The target was a VOC domain-containing protein from Actinomycetes.

Target sequence: MTPNPGEARPELVVNDIAAVVATGRFDEALAWYGCIFGREPDLRPVAGVAEWQLTATAWLQLITDEARAGRTAVRFGVTDLADTRAALAGRGLIAAAEPRVIADLVAVLEITDPDGNEVSFVQELT

Starting minibinder sequence: MSEEKRERFERVRKRVHELADEYEENGGKLILEVDMEDPEDAEAVEKIFKQVRSIKIAAEEAGFEMTVEDVKNALEQLLKVYERELQ

Structure prediction before any mutation:
């Protein structure tokens, strides 16, 4: 792409993203997210921090942070929300959560982690 | 893993180790100039070290300062992630 002369300001270039999830109950949250993702963290760099690589350019960082625990939110895009819900239920991670459909555009399943942080899963309805 | 992918992994791993040694010698200051002939190799190394910086921020938020040893261990873990991606 050839740059336009005289352009006032460039757009922010973002190459990757990390979702930061705060916990005051690290061992419990570690087990919970390990169950959500179905695997051990990819990194445990120090006590109180764990990371999973979710895609080529996206990570989830679970960090010990009492002040923010329960006040963080993360949303995962998934291919098949019904399959996701069934897997989470089969792993004992949800009890009564039901997906809701918004404007026939998306289906959303909302749950909470052990600290009360918001965790949601979204499927686009084509 | 194909022989080509194994050779790529080894070039990246070698460069990561060299930069980790420089990091240690520079008193824990990361000076990232990834000078590699293959641009894909350079990109892989840059991505690994970019993730280390993200990890250091996360550790600081959790109340931990990563030591040089912690950083070197994180680099080894990130190399395992990279190896998985190549497969």
């Amino acid at each position: 792409m050839t740059p336009n002369p005289g352009e006032a300001r460039p757009e922010l270039v973002v190459n990757d993203i990390a979702a930061v999830v705060a916990t005051g109950r690290f061992d419990e949250a570690l087990a919970w997210y390990g169950c959500i993702f179905g695997r051990e963290p990819d990194l445990r760099p120090v006590a109180g921090v764990a990371e999973w690589q979710l895609t080529a350019t996206a990570w989830l960082q679970l960090i010990t942070d009492e002040a923010r625990a329960g006040r963080t939110a993360v949303r995962f895009g998934v291919t098949d929300l019904a399959d996701t819900r069934a897997a989470l239920a089969g792993r004992g991670l949800i009890a009564a959560a039901e997906p809701r459909v918004i404007a026939d555009l998306v289906a959303v399943l909302e749950i909470t982690d052990p600290d009360g942080n918001e965790v949601s899963f979204v499927q686009e309805l084509t | 893993m194909s022989e080509e992918k194994r050779e790529r992994f080894e070039r990246v791993r070698k460069r990561v180790h060299e930069l980790a040694d420089e990091y240690e010698e520079n008193g824990g200051k990361l000076i990232l100039e990834v000078d590699m002939e293959d641009p894909e190799d350079a990109e892989a190394v840059e991505k690994i070290f970019k993730q280390v910086r993200s990890i250091k921020i996360a550790a600081e938020e959790a109340g931990f300062e990563m030591t040089v040893e912690d950083v070197k261990n994180a680099l080894e873990q990130l190399l395992k992630v990279y190896e998985r991606e190549l497969q």

All structures and binding effects described here were predicted by computation, and none was measured experimentally.

## Alanine at position 81

The first candidate carried alanine in place of Val81, a residue of the binder's third helix that rested against target Asp42. The binder bearing this mutation was predicted to underperform the starting design. No reliable bound arrangement emerged, so its contacts could not be examined. The two methyl groups of valine may have supplied packing that alanine was too short to provide, and valine was kept.

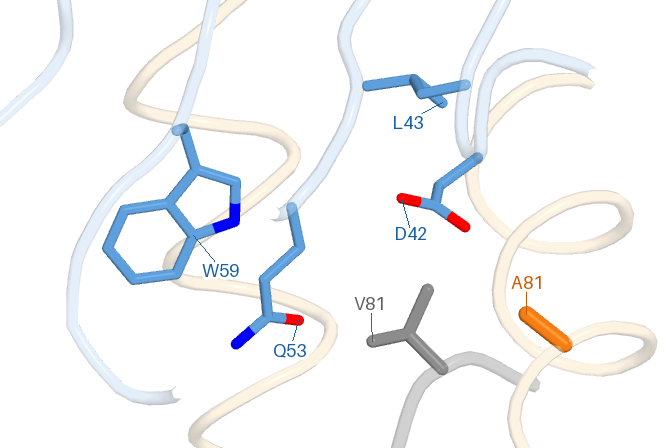
Alanine (orange) in place of binder Val81 (gray), with target Asp42, Leu43, Gln53 and Trp59 in blue. Dashes in these pictures mark polar contacts in a single prediction; the text follows the consensus of the predictions, so the two can differ.

## Isoleucine at position 77

Isoleucine in place of Gln77, also in the third helix, removed a side chain that lay against target Leu43 and hydrogen-bonded to the backbone of target Arg44. The mutation was expected to leave the binder holding the target far less tightly, and it was rejected. The complex could not be modelled with confidence. Isoleucine's branched hydrocarbon side chain cannot form a hydrogen bond, so the loss of this polar anchor was a plausible cause.

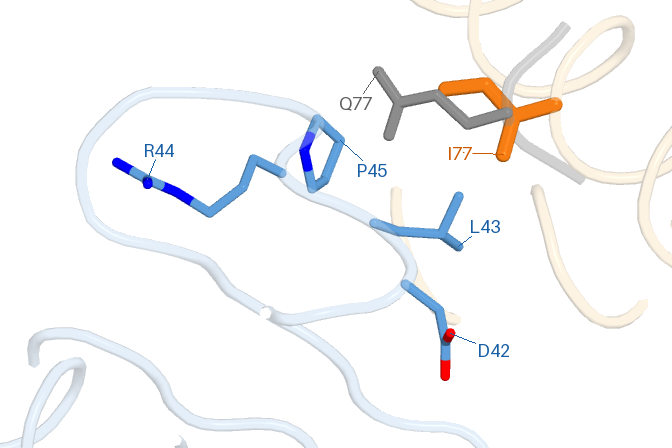
Isoleucine in place of binder Gln77, with target Asp42, Leu43, Arg44 and Pro45.

## Phenylalanine at position 84

The next candidate had phenylalanine in place of Arg84. This third-helix arginine formed a salt bridge with target Asp42 while lying near the like charge of target Arg39. Predicted binding became much worse, and arginine was retained. Without a dependable model of the complex the cause remained uncertain, although a rigid aromatic ring may have been a poor fit for this charged patch.

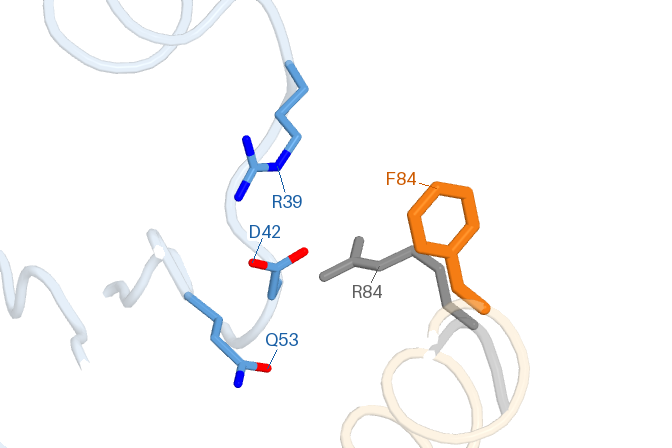
Phenylalanine in place of binder Arg84, with target Arg39, Asp42 and Gln53.

## Lysine at position 64

Lysine in place of Phe64 altered the loop between the binder's second and third helices, where the ring had touched target Val46 and Ala47. With lysine present, the binder was predicted to outperform the starting design by a wide margin, and it became the best design so far.

Lys64 still lay against Val46 and added a hydrogen bond to the backbone of Ala47. Nearby, binder Met66 gained contact with target Pro45, while binder Ala62 lost its packing against target Thr64. Lysine probably suited this target loop because its methylene chain can cover a nonpolar surface while its amino group reaches a backbone carbonyl.

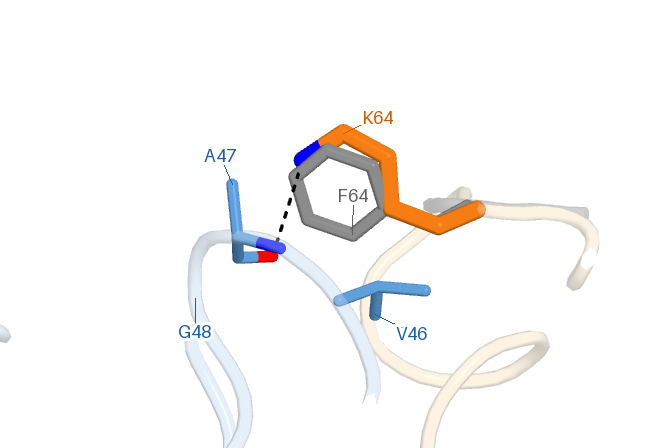
Lysine in place of binder Phe64, with target Val46, Ala47 and Gly48.

## Lysine at position 54

With Lys64 carried forward, lysine was tried in place of Ser54, a second-helix residue hydrogen-bonded to target Gln61. Computed binding was reduced, and serine stayed. The new lysine formed a salt bridge with target Asp16, but binder Lys50 lost its own bridge to that residue. The hydrogen bonds from binder Gln51 to target Glu51 and from binder Gln77 to the target Arg44 backbone also disappeared. The longer side chain seemed to compete for an occupied partner and unsettle the surrounding polar contacts.

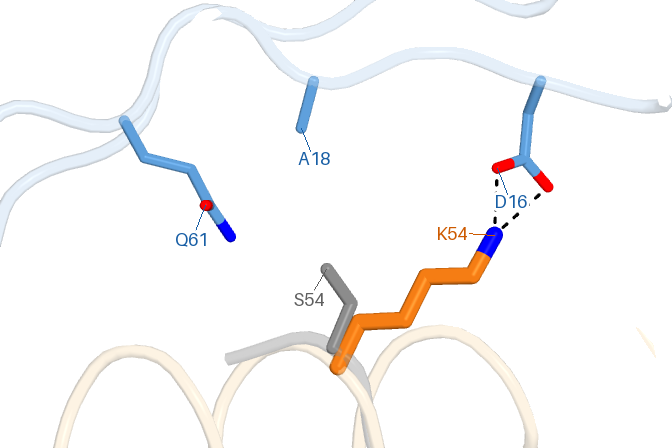
Lysine in place of binder Ser54, with target Asp16, Ala18 and Gln61.

## Arginine at position 47

Arginine in place of Lys47 preserved the charge of a second-helix residue that hydrogen-bonded to the backbone of target Ala56. The predicted change in binding was negligible, and the mutation was not adopted. Arg47 made no persistent contact with the target, which suggested that the original hydrogen bond contributed little.

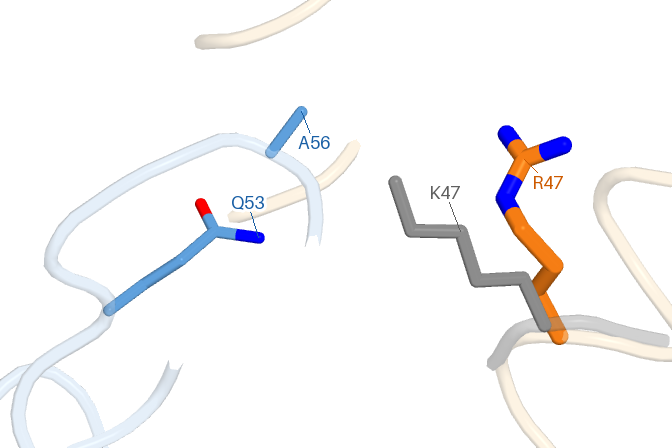
Arginine in place of binder Lys47, with target Gln53 and Ala56.

## Lysine at position 61

Lysine in place of Glu61 reversed the charge of a second-helix residue that formed a salt bridge with target Arg68. The resulting binder underperformed the best design so far in the predictions and was set aside. Lys61 lay against target Ile63, the bridge was gone, and binder Met66 no longer touched target Pro45. Bringing a positive charge near Arg68 was a likely source of the penalty.

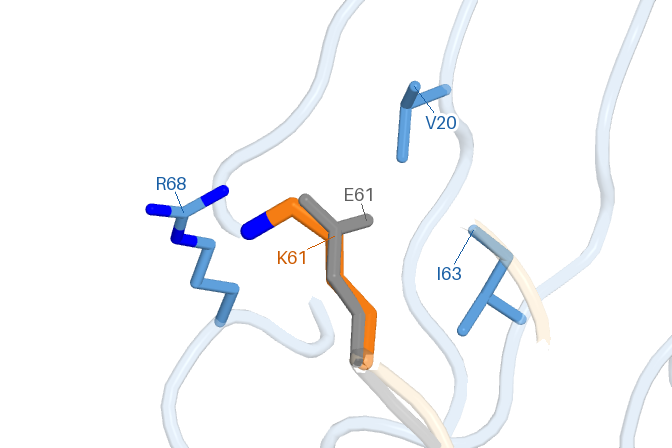
Lysine in place of binder Glu61, with target Val20, Ile63 and Arg68.

## Tyrosine at position 50

Tyrosine in place of Lys50 removed the second helix's salt bridge to target Asp16. The candidate was expected to bind about as tightly as the best design so far, and lysine was kept. Tyr50 found no stable partner. New hydrogen bonds joined binder Ser54 to target Gln61, through backbone, and binder Arg84 to target Gln53. Meanwhile, binder Gln51 lost its bond to target Glu51, and binder Met66 its contact with target Pro45. These gains and losses may have roughly cancelled.

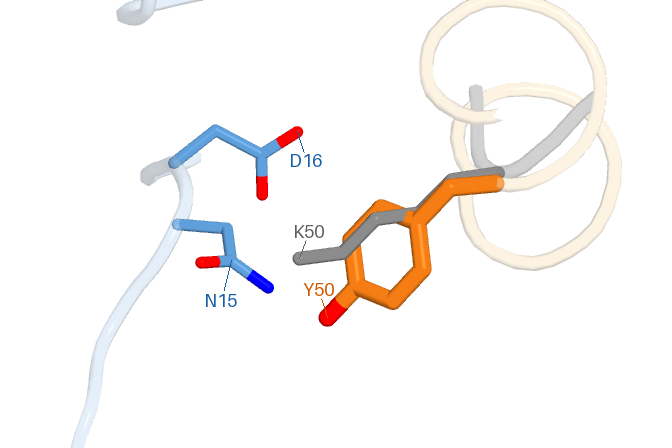
Tyrosine in place of binder Lys50, with target Asn15 and Asp16.

## Glutamine at position 61

Glutamine in place of Glu61 exchanged the binder's salt-bridge partner for target Arg68 for a neutral residue of similar size. Modelled binding stayed about where it was, and glutamate remained. The glutamine touched target Ile63 and Asp65 and hydrogen-bonded to the latter, while binder Met66 lost contact with target Pro45. Since lysine had also forfeited that contact and the bridge, its poorer result probably reflected its positive charge or its lack of a replacement hydrogen bond.

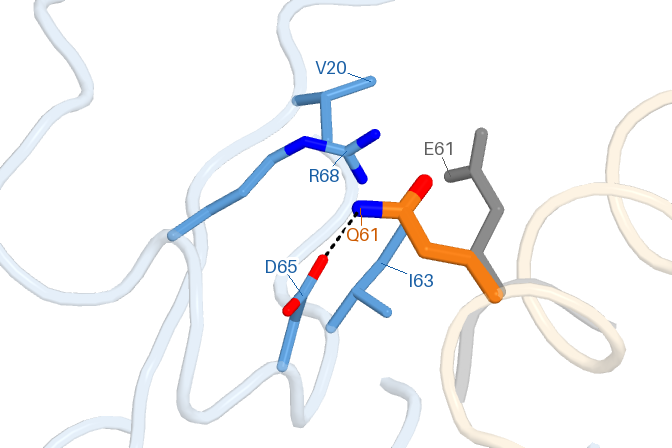
Glutamine in place of binder Glu61, with target Val20, Ile63, Asp65 and Arg68.

## Alanine at position 55

Alanine in place of Ile55 shortened a second-helix side chain that rested on target Leu43 and Pro45. With this mutation, the binder was predicted to outperform the best design so far, and Ala55 was carried forward alongside Lys64.

Alanine kept only the Pro45 contact, but binder Ser54 gained a backbone hydrogen bond with target Gln61, and binder Lys64 gained packing against target Ala47. The smaller residue may have let the helix settle more comfortably on the target, so that a local loss of contact benefited other positions.

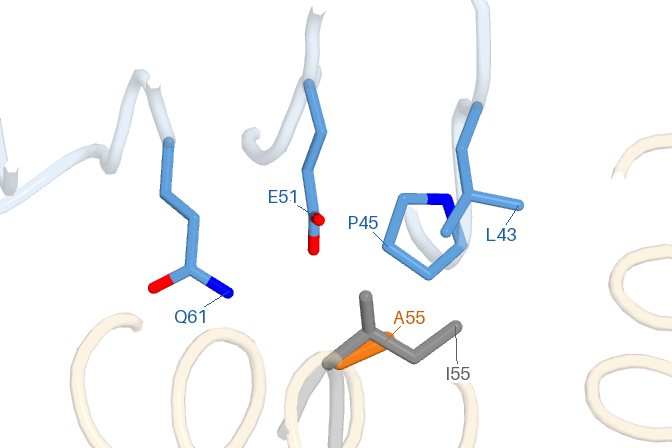
Alanine in place of binder Ile55, with target Leu43, Pro45, Glu51 and Gln61.

## Threonine at position 59

Threonine in place of Ala59 modestly enlarged a second-helix residue in contact with target Val46. Predicted binding was essentially maintained, and the mutation was not taken further. Thr59 still touched Val46, while binder Lys64 traded its packing on target Val46 and Ala47 for a hydrogen bond to the Ala47 backbone. The site apparently absorbed a little extra volume through local adjustment.

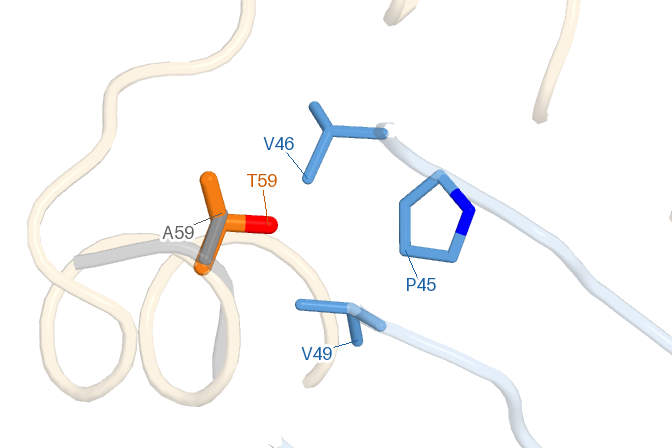
Threonine in place of binder Ala59, with target Pro45, Val46 and Val49.

## Asparagine at position 84

Asparagine in place of Arg84 removed both the binder's salt bridge to target Asp42 and its positive charge near target Arg39. The calculations showed no appreciable change in binding, and arginine stayed. Asn84 had no lasting contact with the target. Arginine's attraction and repulsion may therefore have nearly balanced, implying that phenylalanine had suffered more from its ring than from the missing bridge.

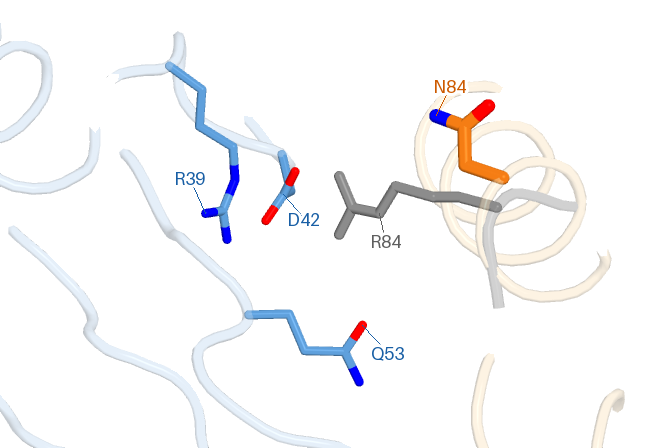
Asparagine in place of binder Arg84, with target Arg39, Asp42 and Gln53.

## Methionine at position 62

Methionine was introduced in place of Ala62, which sat late in the second helix and only grazed target Gly48, Val49, Ile63 and Thor64. This binder was predicted to fall short of the best design so far and was discarded. Met62 packed against those same residues, and binder Lys64 exchanged its packing on target Ala47 for a hydrogen bond to that residue's backbone. The fuller contacts did not explain the decline, though confining a long, flexible side chain may have carried a cost.

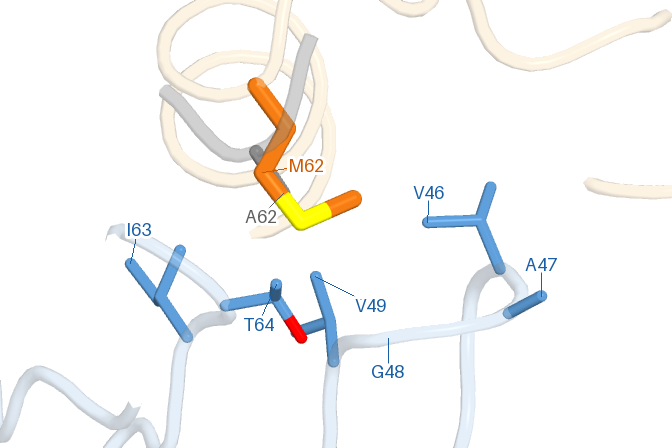
Methionine in place of binder Ala62, with target Val46, Ala47, Gly48, Val49, Ile63 and Thor64.

## Tryptophan at position 55

Tryptophan in place of Ala55 put a large ring where the binder's methyl group had met target Pro45. The mutation was predicted to leave binding much weaker, and alanine was retained. Trp55 touched target Leu43 and Pro45, and binder Ala58 and Ala74 gained contacts with target Val49 and Pro45, respectively. However, binder Lys50 lost its bridge to target Asp16, and binder Gln51 its hydrogen bonds to target Glu51 and Trp59. Bulk here probably displaced the helix, consistent with alanine's advantage over isoleucine.

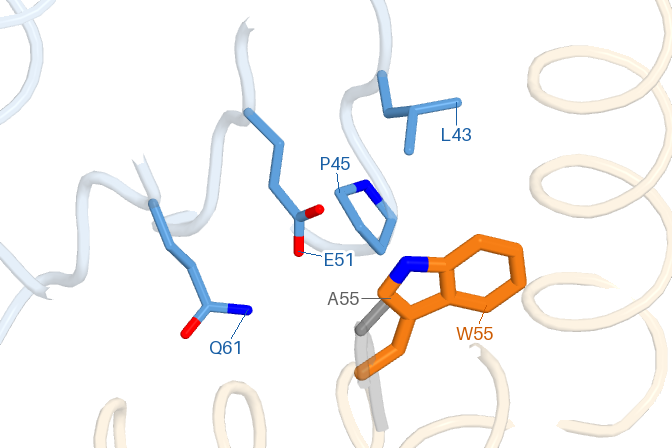
Tryptophan in place of binder Ala55, with target Leu43, Pro45, Glu51 and Gln61.

## Methionine at position 51

Methionine in place of Gln51 changed a second-helix residue that hydrogen-bonded to target Glu51 and Trp59 and also leaned on the tryptophan. Computed binding remained much as before, and glutamine was kept. Met51 preserved the packing on Trp59 without the hydrogen bonds. Covering the ring may have been this position's main contribution, with nonpolar contact compensating for the lost polar interactions.

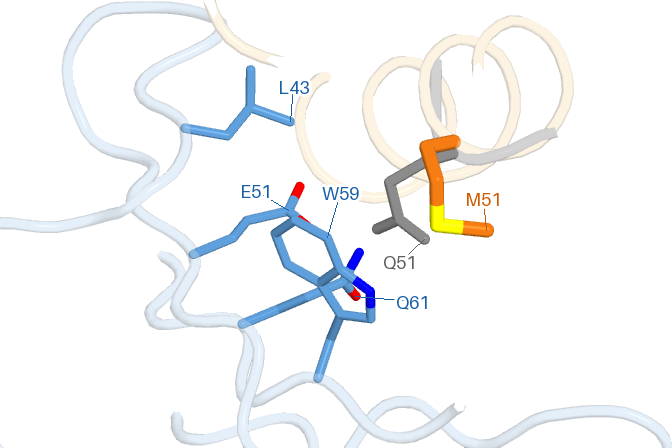
Methionine in place of binder Gln51, with target Leu43, Glu51, Trp59 and Gln61.

## Leucine at position 59

Leucine in place of Ala59 added hydrophobic volume where the second helix met target Val46. With leucine present, the binder fell far below the best design so far in predicted binding and was rejected. Leu59 reached target Val49 as well as Val46, and binder Asp70 also came against Val46. Binder Lys64 lost its Val46 contact, binder Glu61 its bridge to target Arg68, and binder Ser54 its backbone hydrogen bond with target Gln61. Unlike threonine, leucine seemed to exceed the available space and shift the interface.

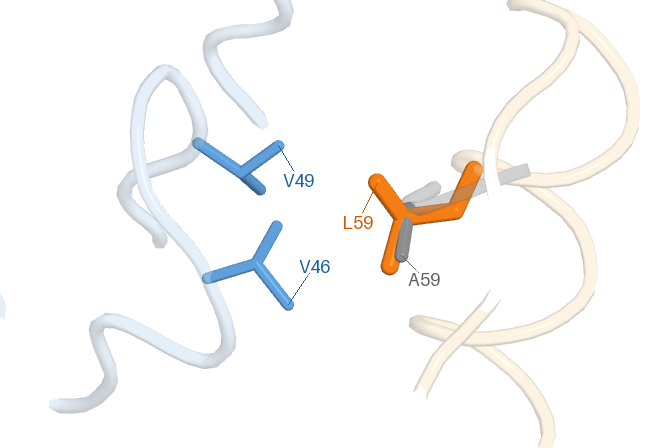
Leucine in place of binder Ala59, with target Val46 and Val49.

## Tyrosine at position 84

Tyrosine in place of Arg84 again altered the third-helix residue that paired with target Asp42 near target Arg39. Modelled binding was greatly reduced, and the mutation was dropped. No trustworthy bound structure was obtained, so contacts offered no explanation. Because phenylalanine had behaved similarly and asparagine had been tolerated, aromatic bulk was the likeliest cause.

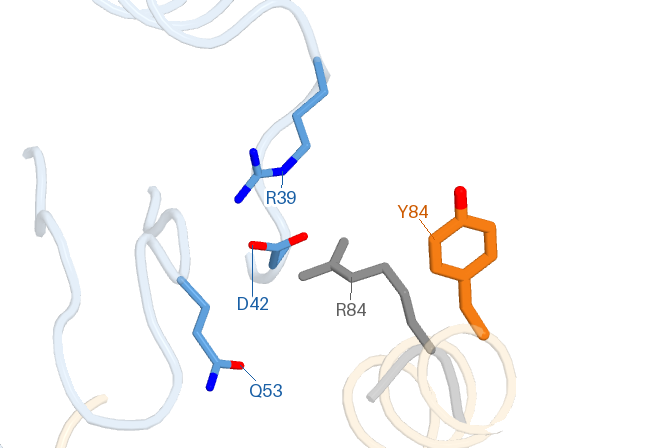
Tyrosine in place of binder Arg84, with target Arg39, Asp42 and Gln53.

## The final design and the target's preferences

The best design overall combined lysine in place of Phe64 with alanine in place of Ile55. It was predicted to bind far better than the starting design, and its interface was modelled with confidence.

Final sequence: MSEEKRERFERVRKRVHELADEYEENGGKLILEVDMEDPEDAEAVEKIFKQVRSAKIAAEEAGKEMTVEDVKNALEQLLKVYERELQ

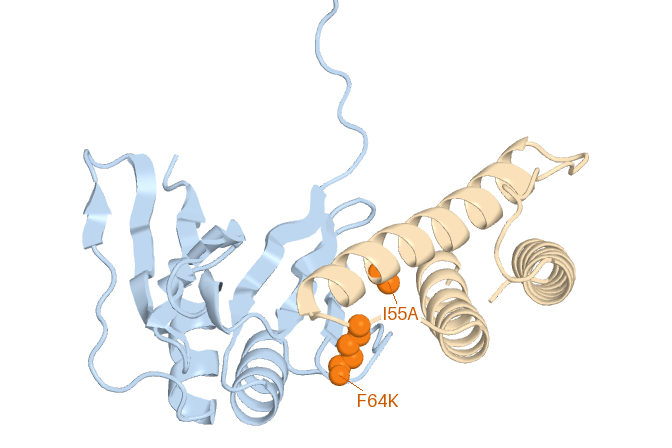
The whole final complex, with the target in pale blue, the binder in pale orange and the side chains of binder Ala55 and Lys64 as orange spheres.

The predictions favored a binder whose second helix presented small side chains to the target surface around Pro45, Val46 and Ile63. Alanine was preferred at binder positions 55 and 62, alanine or threonine at 59, and serine at 54, where it hydrogen-bonded to target Gln61. In the following loop, lysine served better than phenylalanine at position 64, beside target Val46 and Ala47. On the third helix, the predictions favored glutamine at 77, able to bond to the target Arg44 backbone, and valine at 81 for packing against target Asp42. Binder Ala58, Leu78 and Glu85 also contacted the target but were not varied.

Several polar contacts appeared individually replaceable, since the binder tolerated arginine at 47, tyrosine at 50, methionine at 51, glutamine at 61 and asparagine at 84. The predictions disfavored lysine at 54 or 61, aromatic rings at 84, and large side chains at 55, 59 or 62, where added local contact came with weaker computed binding.